# Mutating a minibinder against a Pedobacter glucosidilyticus response regulator

Target, a response regulator from Pedobacter glucosidilyticus: MSKENISNAIWIVEDDPDDRLMLKEAFKEFNYIKPLVFFEDGEKIIEILKKKRHKPRPNLILLDLNMPKINGRQVLAFIKEHEKTKNIPVVIFTTSRSEQEKTDSLKMGASDFITKPYKFNEMLKIAGDLIKSYG

Starting minibinder: SEPEEEVKRILLKNIAEILKEYFGMSDEGAKEYIKALSKMSASEVWYAYNDYYQEFIDKYLND

All structures here, and all gains, losses and neutral effects, are computational estimates rather than measurements.

## Variant 1: K13→E/W46→N

The starting design was the first template, the best design so far. Its K13 only grazed target M1, while W46, in helix 3, lay against target K24, K28, N31 and L36 and hydrogen-bonded to the Y32 backbone. The computed verdict was a loss. No reliable binding pose emerged. Trading a broad ring for a small amide probably removed useful packing, though K13→E may have contributed.

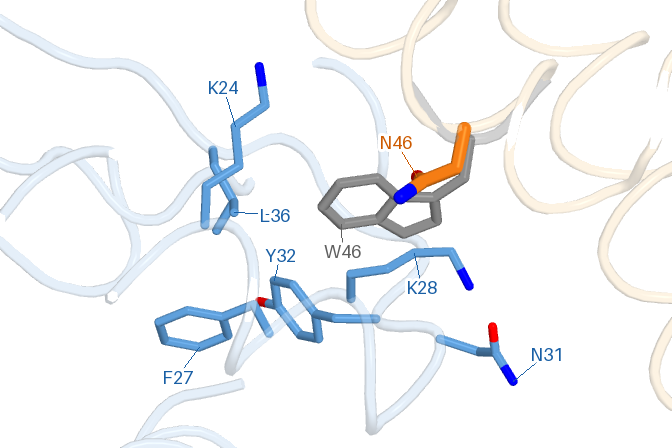
W46→N overlaid on the template's pose near target K24, K28 and L36, with the old side chain gray, the new one orange and target residues blue. Throughout, dashed lines are the polar contacts of just the one model drawn; the description keeps to bonds found in a majority of the models.

## Variant 2: Y53→E

Binder Y53, in helix 3, contacted target I6, A9, P35 and V37 and hydrogen-bonded to the I6 backbone. With glutamate there, the predicted complex was weaker. Its pose was uncertain, plausibly because a carboxylate is costly to bury among nonpolar side chains.

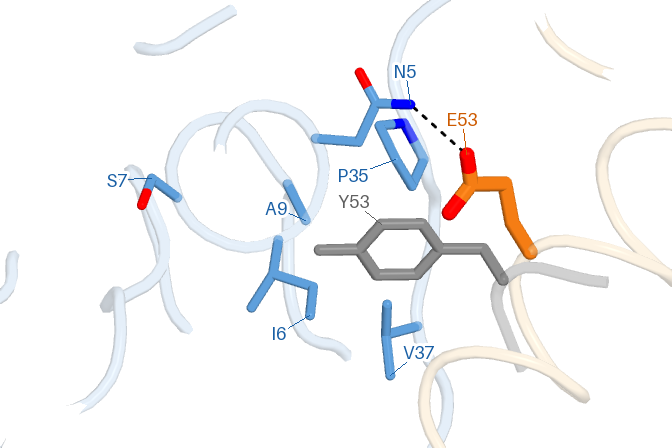
Y53→E with target I6, A9, P35 and V37.

## Variant 3: K13→L/W46→Y

This pair replaced the binder lysine that brushed target M1 and the tryptophan spanning target K24, K28, N31 and L36. Swapped into the template, it impaired predicted binding. The variant could not be placed confidently. Tyrosine's hydroxyl may have fitted poorly, but K13 changed too, leaving the cause open.

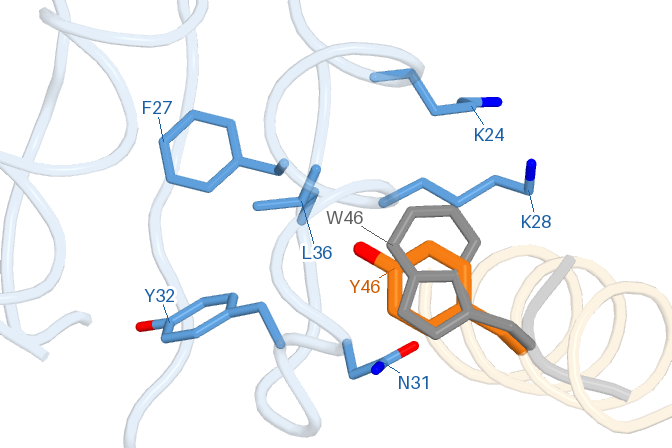
W46→Y with target K24, K28, Y32 and L36.

## Variant 4: E17→D/D63→Q

Binder E17, in helix 1, skimmed target M1 and I6, and the terminal D63 made slight contact with target K51. After both mutations, the binder was predicted to hold on about as tightly as the template. D17 remained marginal, and Q63 formed a backbone hydrogen bond with K51. Both positions were probably too peripheral to matter much, and the template was kept.

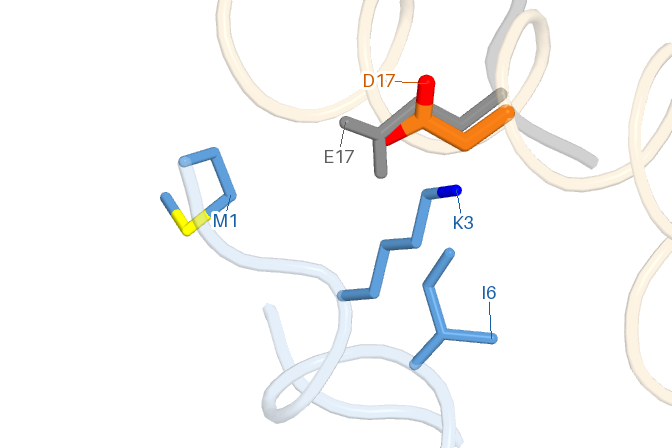
E17→D with target M1, K3 and I6.

## Variant 5: Y53→R

Arginine replaced the binder tyrosine that rested on target I6, A9, P35 and V37. The prediction came out as a loss, with no dependable pose. Since both charges had fared badly here, this patch probably called for an uncharged side chain with a broad hydrophobic face.

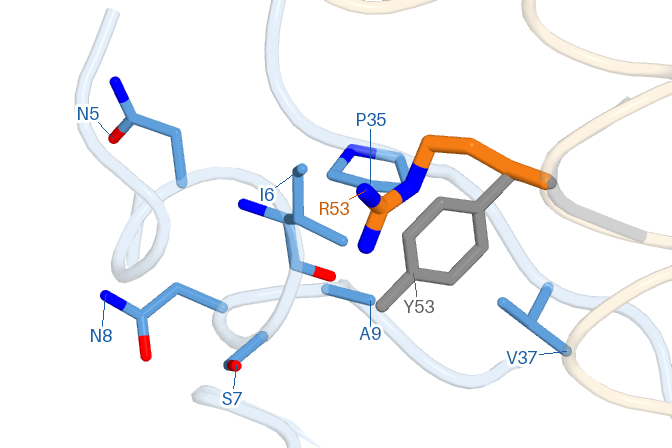
Y53→R overlaid on the template's pose near target I6, P35 and V37.

## Variant 6: Y60→Q

Late in helix 3, binder Y60 touched target I48, K51 and H54 and hydrogen-bonded to the H54 backbone. When glutamine was introduced, the modelled complex was tighter, and this variant became the template.

Q60 kept the I48 contact and made a backbone hydrogen bond with K51. Elsewhere, binder N14 reached target I6 and binder Y49 reached target I33 and K34, while binder V7 left I33. The slimmer side chain may have let the helices settle differently.

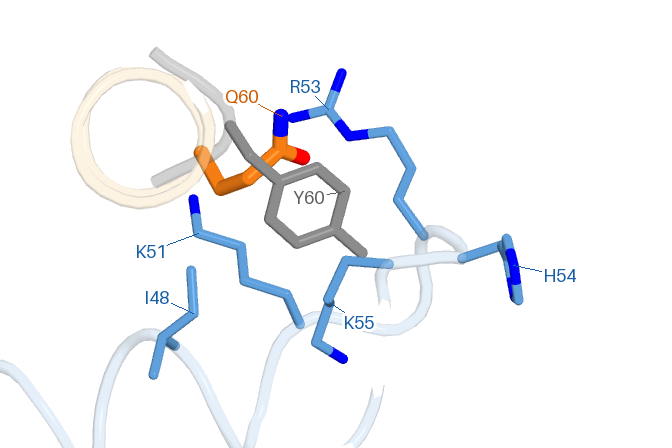
Y60→Q with target I48, K51 and H54.

## Variant 7: Y49→F

In the new template, Y49 of helix 3 lay on target I33, K34 and P35 and hydrogen-bonded to the N5 and I33 backbones. Removing its hydroxyl greatly boosted predicted binding, and the mutation was carried forward.

F49 kept the packing without those hydrogen bonds. Binder N14 and E21 gained contacts with target N5 and I6 respectively, while binder Y53 lost target P56. A buried hydroxyl must repay the cost of shedding water, and this one perhaps had not.

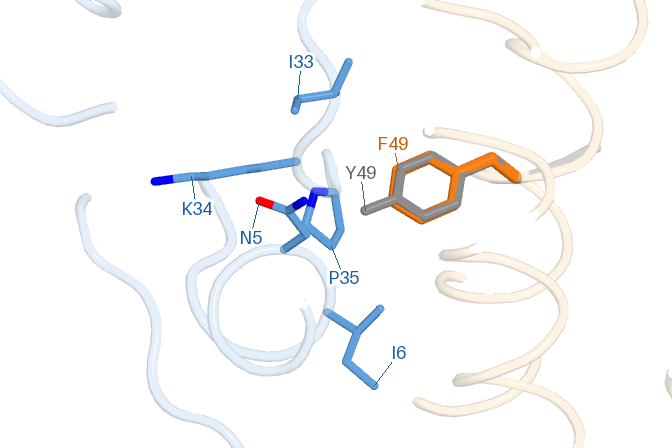
Y49→F with target N5, I33, K34 and P35.

## Variant 8: I57→Y

Binder I57, in helix 3, sat on target strand residues V37 and F39. With tyrosine, the binder was expected to hold on far more loosely than the template. Y57 touched target W11, V37 and I48 but not F39. Binder F56 lost target P56, and the newly gained N5 and I6 contacts disappeared. The larger ring probably nudged the binder out of position.

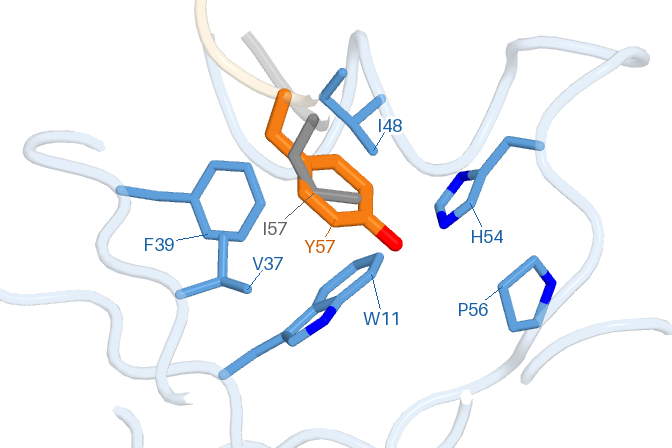
I57→Y with target W11, V37, F39 and I48.

## Variant 9: A42→K/N50→Q

In helix 3, binder A42 had no lasting target contact, and N50 hydrogen-bonded to the backbone of target L36. The computed verdict was a gain, making this variant the template.

K42 hydrogen-bonded to target N31. Q50 bonded to the backbones of both K34 and L36 and lay against P35 and L36. Binder D63 also gained a salt bridge with target R53. Longer reach plausibly helped, but neither mutation was tested alone.

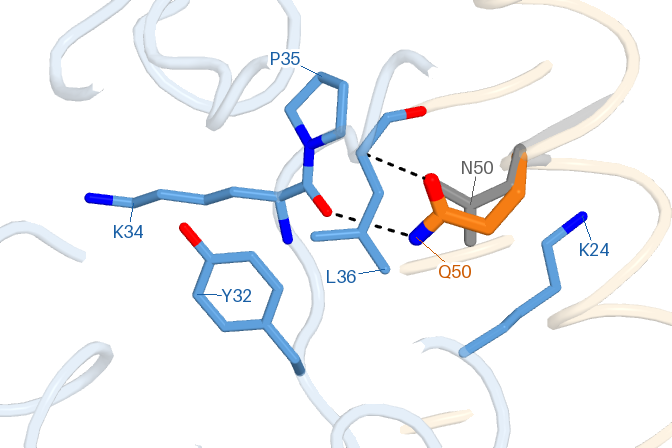
N50→Q with target K34, P35 and L36.

## Variant 10: D63→Q

Binder D63 now paired with target R53. When glutamine was introduced, the predicted complex was essentially no different in strength, and the template stayed. Q63 lost the salt bridge and merely brushed target K51. An ion pair at a chain end, probably exposed to water, seemed to be worth little.

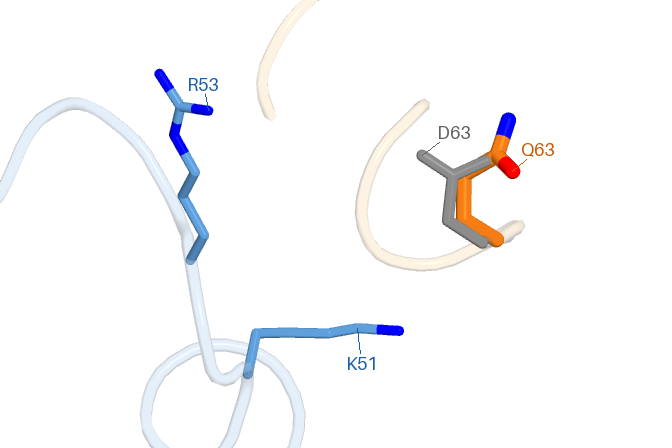
D63→Q with target K51 and R53.

## Variant 11: W46→F/Y52→T

Binder W46 covered target K24, F27, K28 and L36 and bonded to the Y32 backbone, while binder Y52 had no persistent contact. Swapped into the template, the pair left predicted binding about the same and was not retained.

F46 touched only K24 and K28, and T52 stayed off the target. A nonpolar ring against the lysines' hydrocarbon stems may have been enough. The earlier asparagine and tyrosine variants were not clean comparisons, having different templates and K13 mutations.

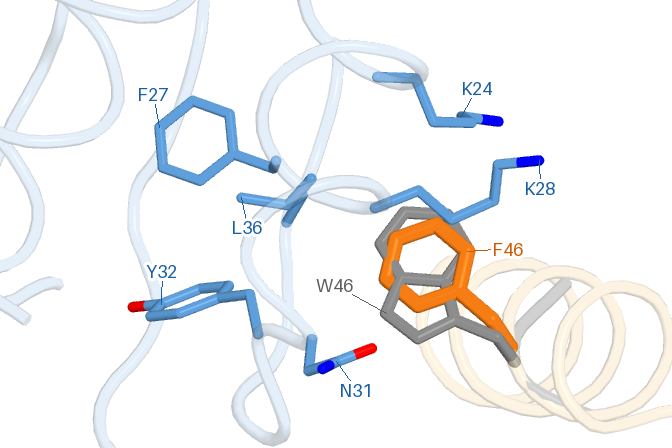
W46→F with target K24, F27, K28 and L36.

## Variant 12: F56→L

Binder F56, in helix 3, rested on target P56. After the change to leucine, the modelled grip was looser than the template's. L56 made no steady contact, binder N14 lost target N5 and I33, and binder I18 lost target I6. Aromatic rings stack well on proline, and leucine probably lacked the reach and flat face to substitute.

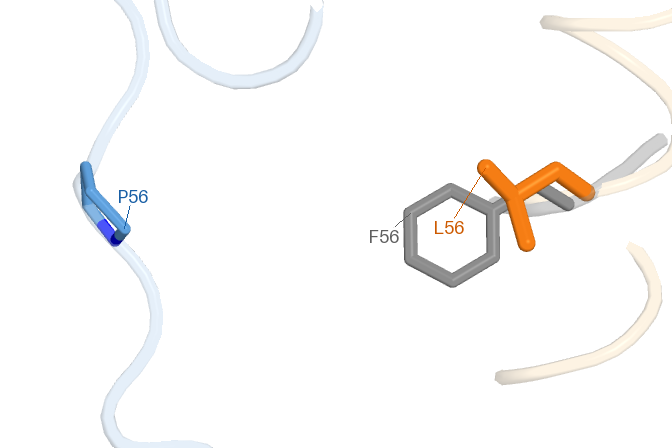
F56→L with target P56.

## Variant 13: Y22→H/Q60→R

Binder Y22, in helix 1, lay against target I6 and bonded to its backbone. Binder Q60 touched target I48 and made a backbone hydrogen bond with K51. The prediction was a large loss.

H22 no longer engaged the target. R60 kept the K51 bond and traded I48 for H54, but brought its positive charge near target R53. Binder N14 and E17 also lost contacts. Repulsion, the missing tyrosine, or both could have been responsible.

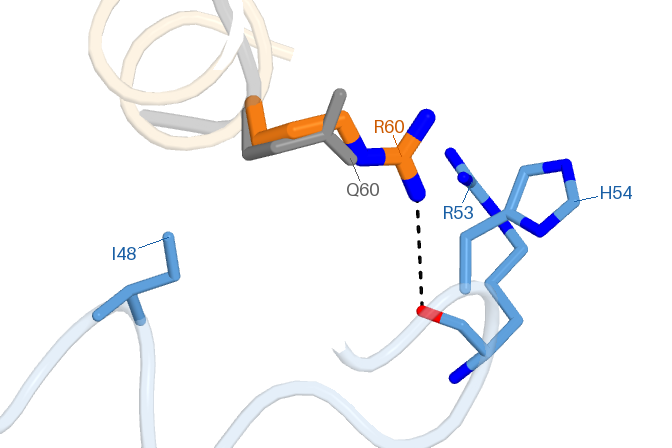
Q60→R with target I48, R53 and H54.

## Variant 14: D63→E

Glutamate lengthened the binder side chain that paired with target R53, preserving its charge. The computed complex was about as tight as before, so the template stood. E63 only grazed target K51, again suggesting that the salt bridge was dispensable.

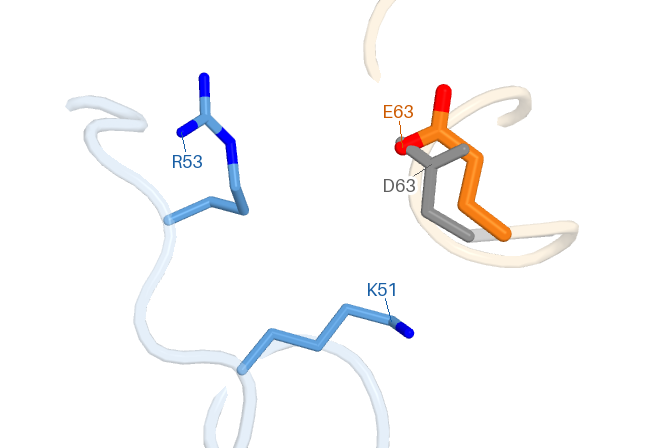
D63→E with target K51 and R53.

## Variant 15: L11→V

Binder L11, in helix 1, was packed against target I33. Swapping in valine impaired predicted binding. V11 scarcely reached I33, and binder W46 lost target F27, although binder K13 and E17 picked up target S2. Valine was probably too short to maintain the hydrophobic contact.

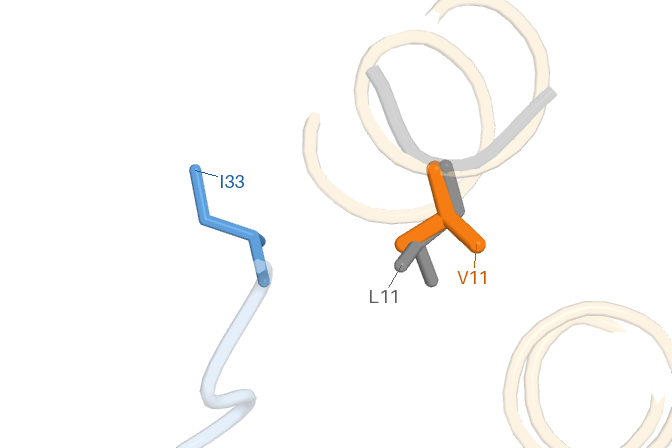
L11→V with target I33.

## Variant 16: L11→R

Arginine replaced the same binder leucine beside target I33. The binder was then predicted to hold on far more loosely than the template, and no trustworthy pose was found. Together with valine, this suggested that the site needed both sufficient length and nonpolar character.

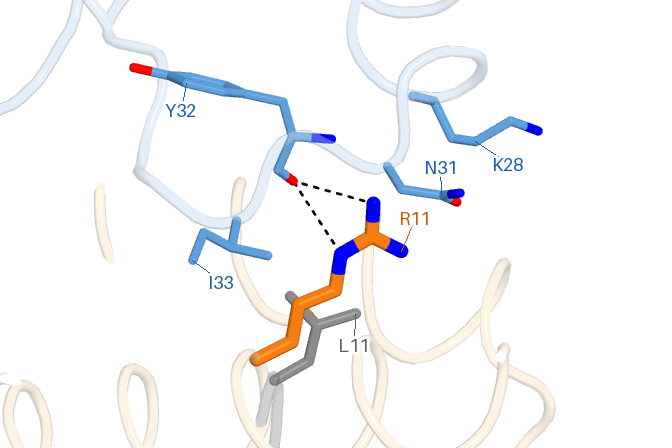
L11→R with target K28, N31, Y32 and I33.

## The resulting design

The best design carried A42→K/Y49→F/N50→Q/Y60→Q. It was predicted to bind far better than the starting minibinder, with a confidently modelled interface.

Final sequence: SEPEEEVKRILLKNIAEILKEYFGMSDEGAKEYIKALSKMSKSEVWYAFQDYYQEFIDKQLND

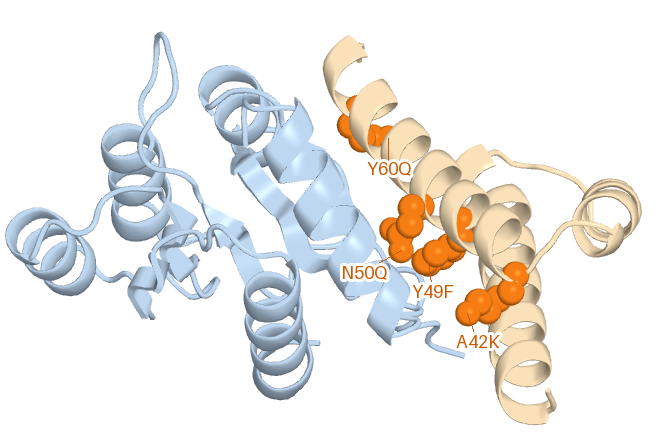
The final complex, with the target pale blue, the binder pale orange and the mutated side chains as orange spheres.

## What this target wants from a binder

The predictions favored hydrophobic packing along binder helix 3: phenylalanine at 49 over target I33 to P35, tyrosine at 53 among target I6, P35 and V37, compact isoleucine at 57 on target V37 and F39, and phenylalanine at 56 against target P56. Position 46 accommodated tryptophan or phenylalanine beside target K24 and K28. In helix 1, leucine at 11 suited target I33.

Among polar residues, the predictions favored glutamine at binder position 60, and K42 with Q50 as a pair, reaching target N31 and the K34 and L36 backbones. Position 63 was permissive.

They argued against charge at binder positions 11 and 53, smaller side chains at 11 and 56, tyrosine at 49 or 57, and H22 combined with R60. Extra hydrogen bonds or salt bridges did not by themselves imply tighter predicted binding.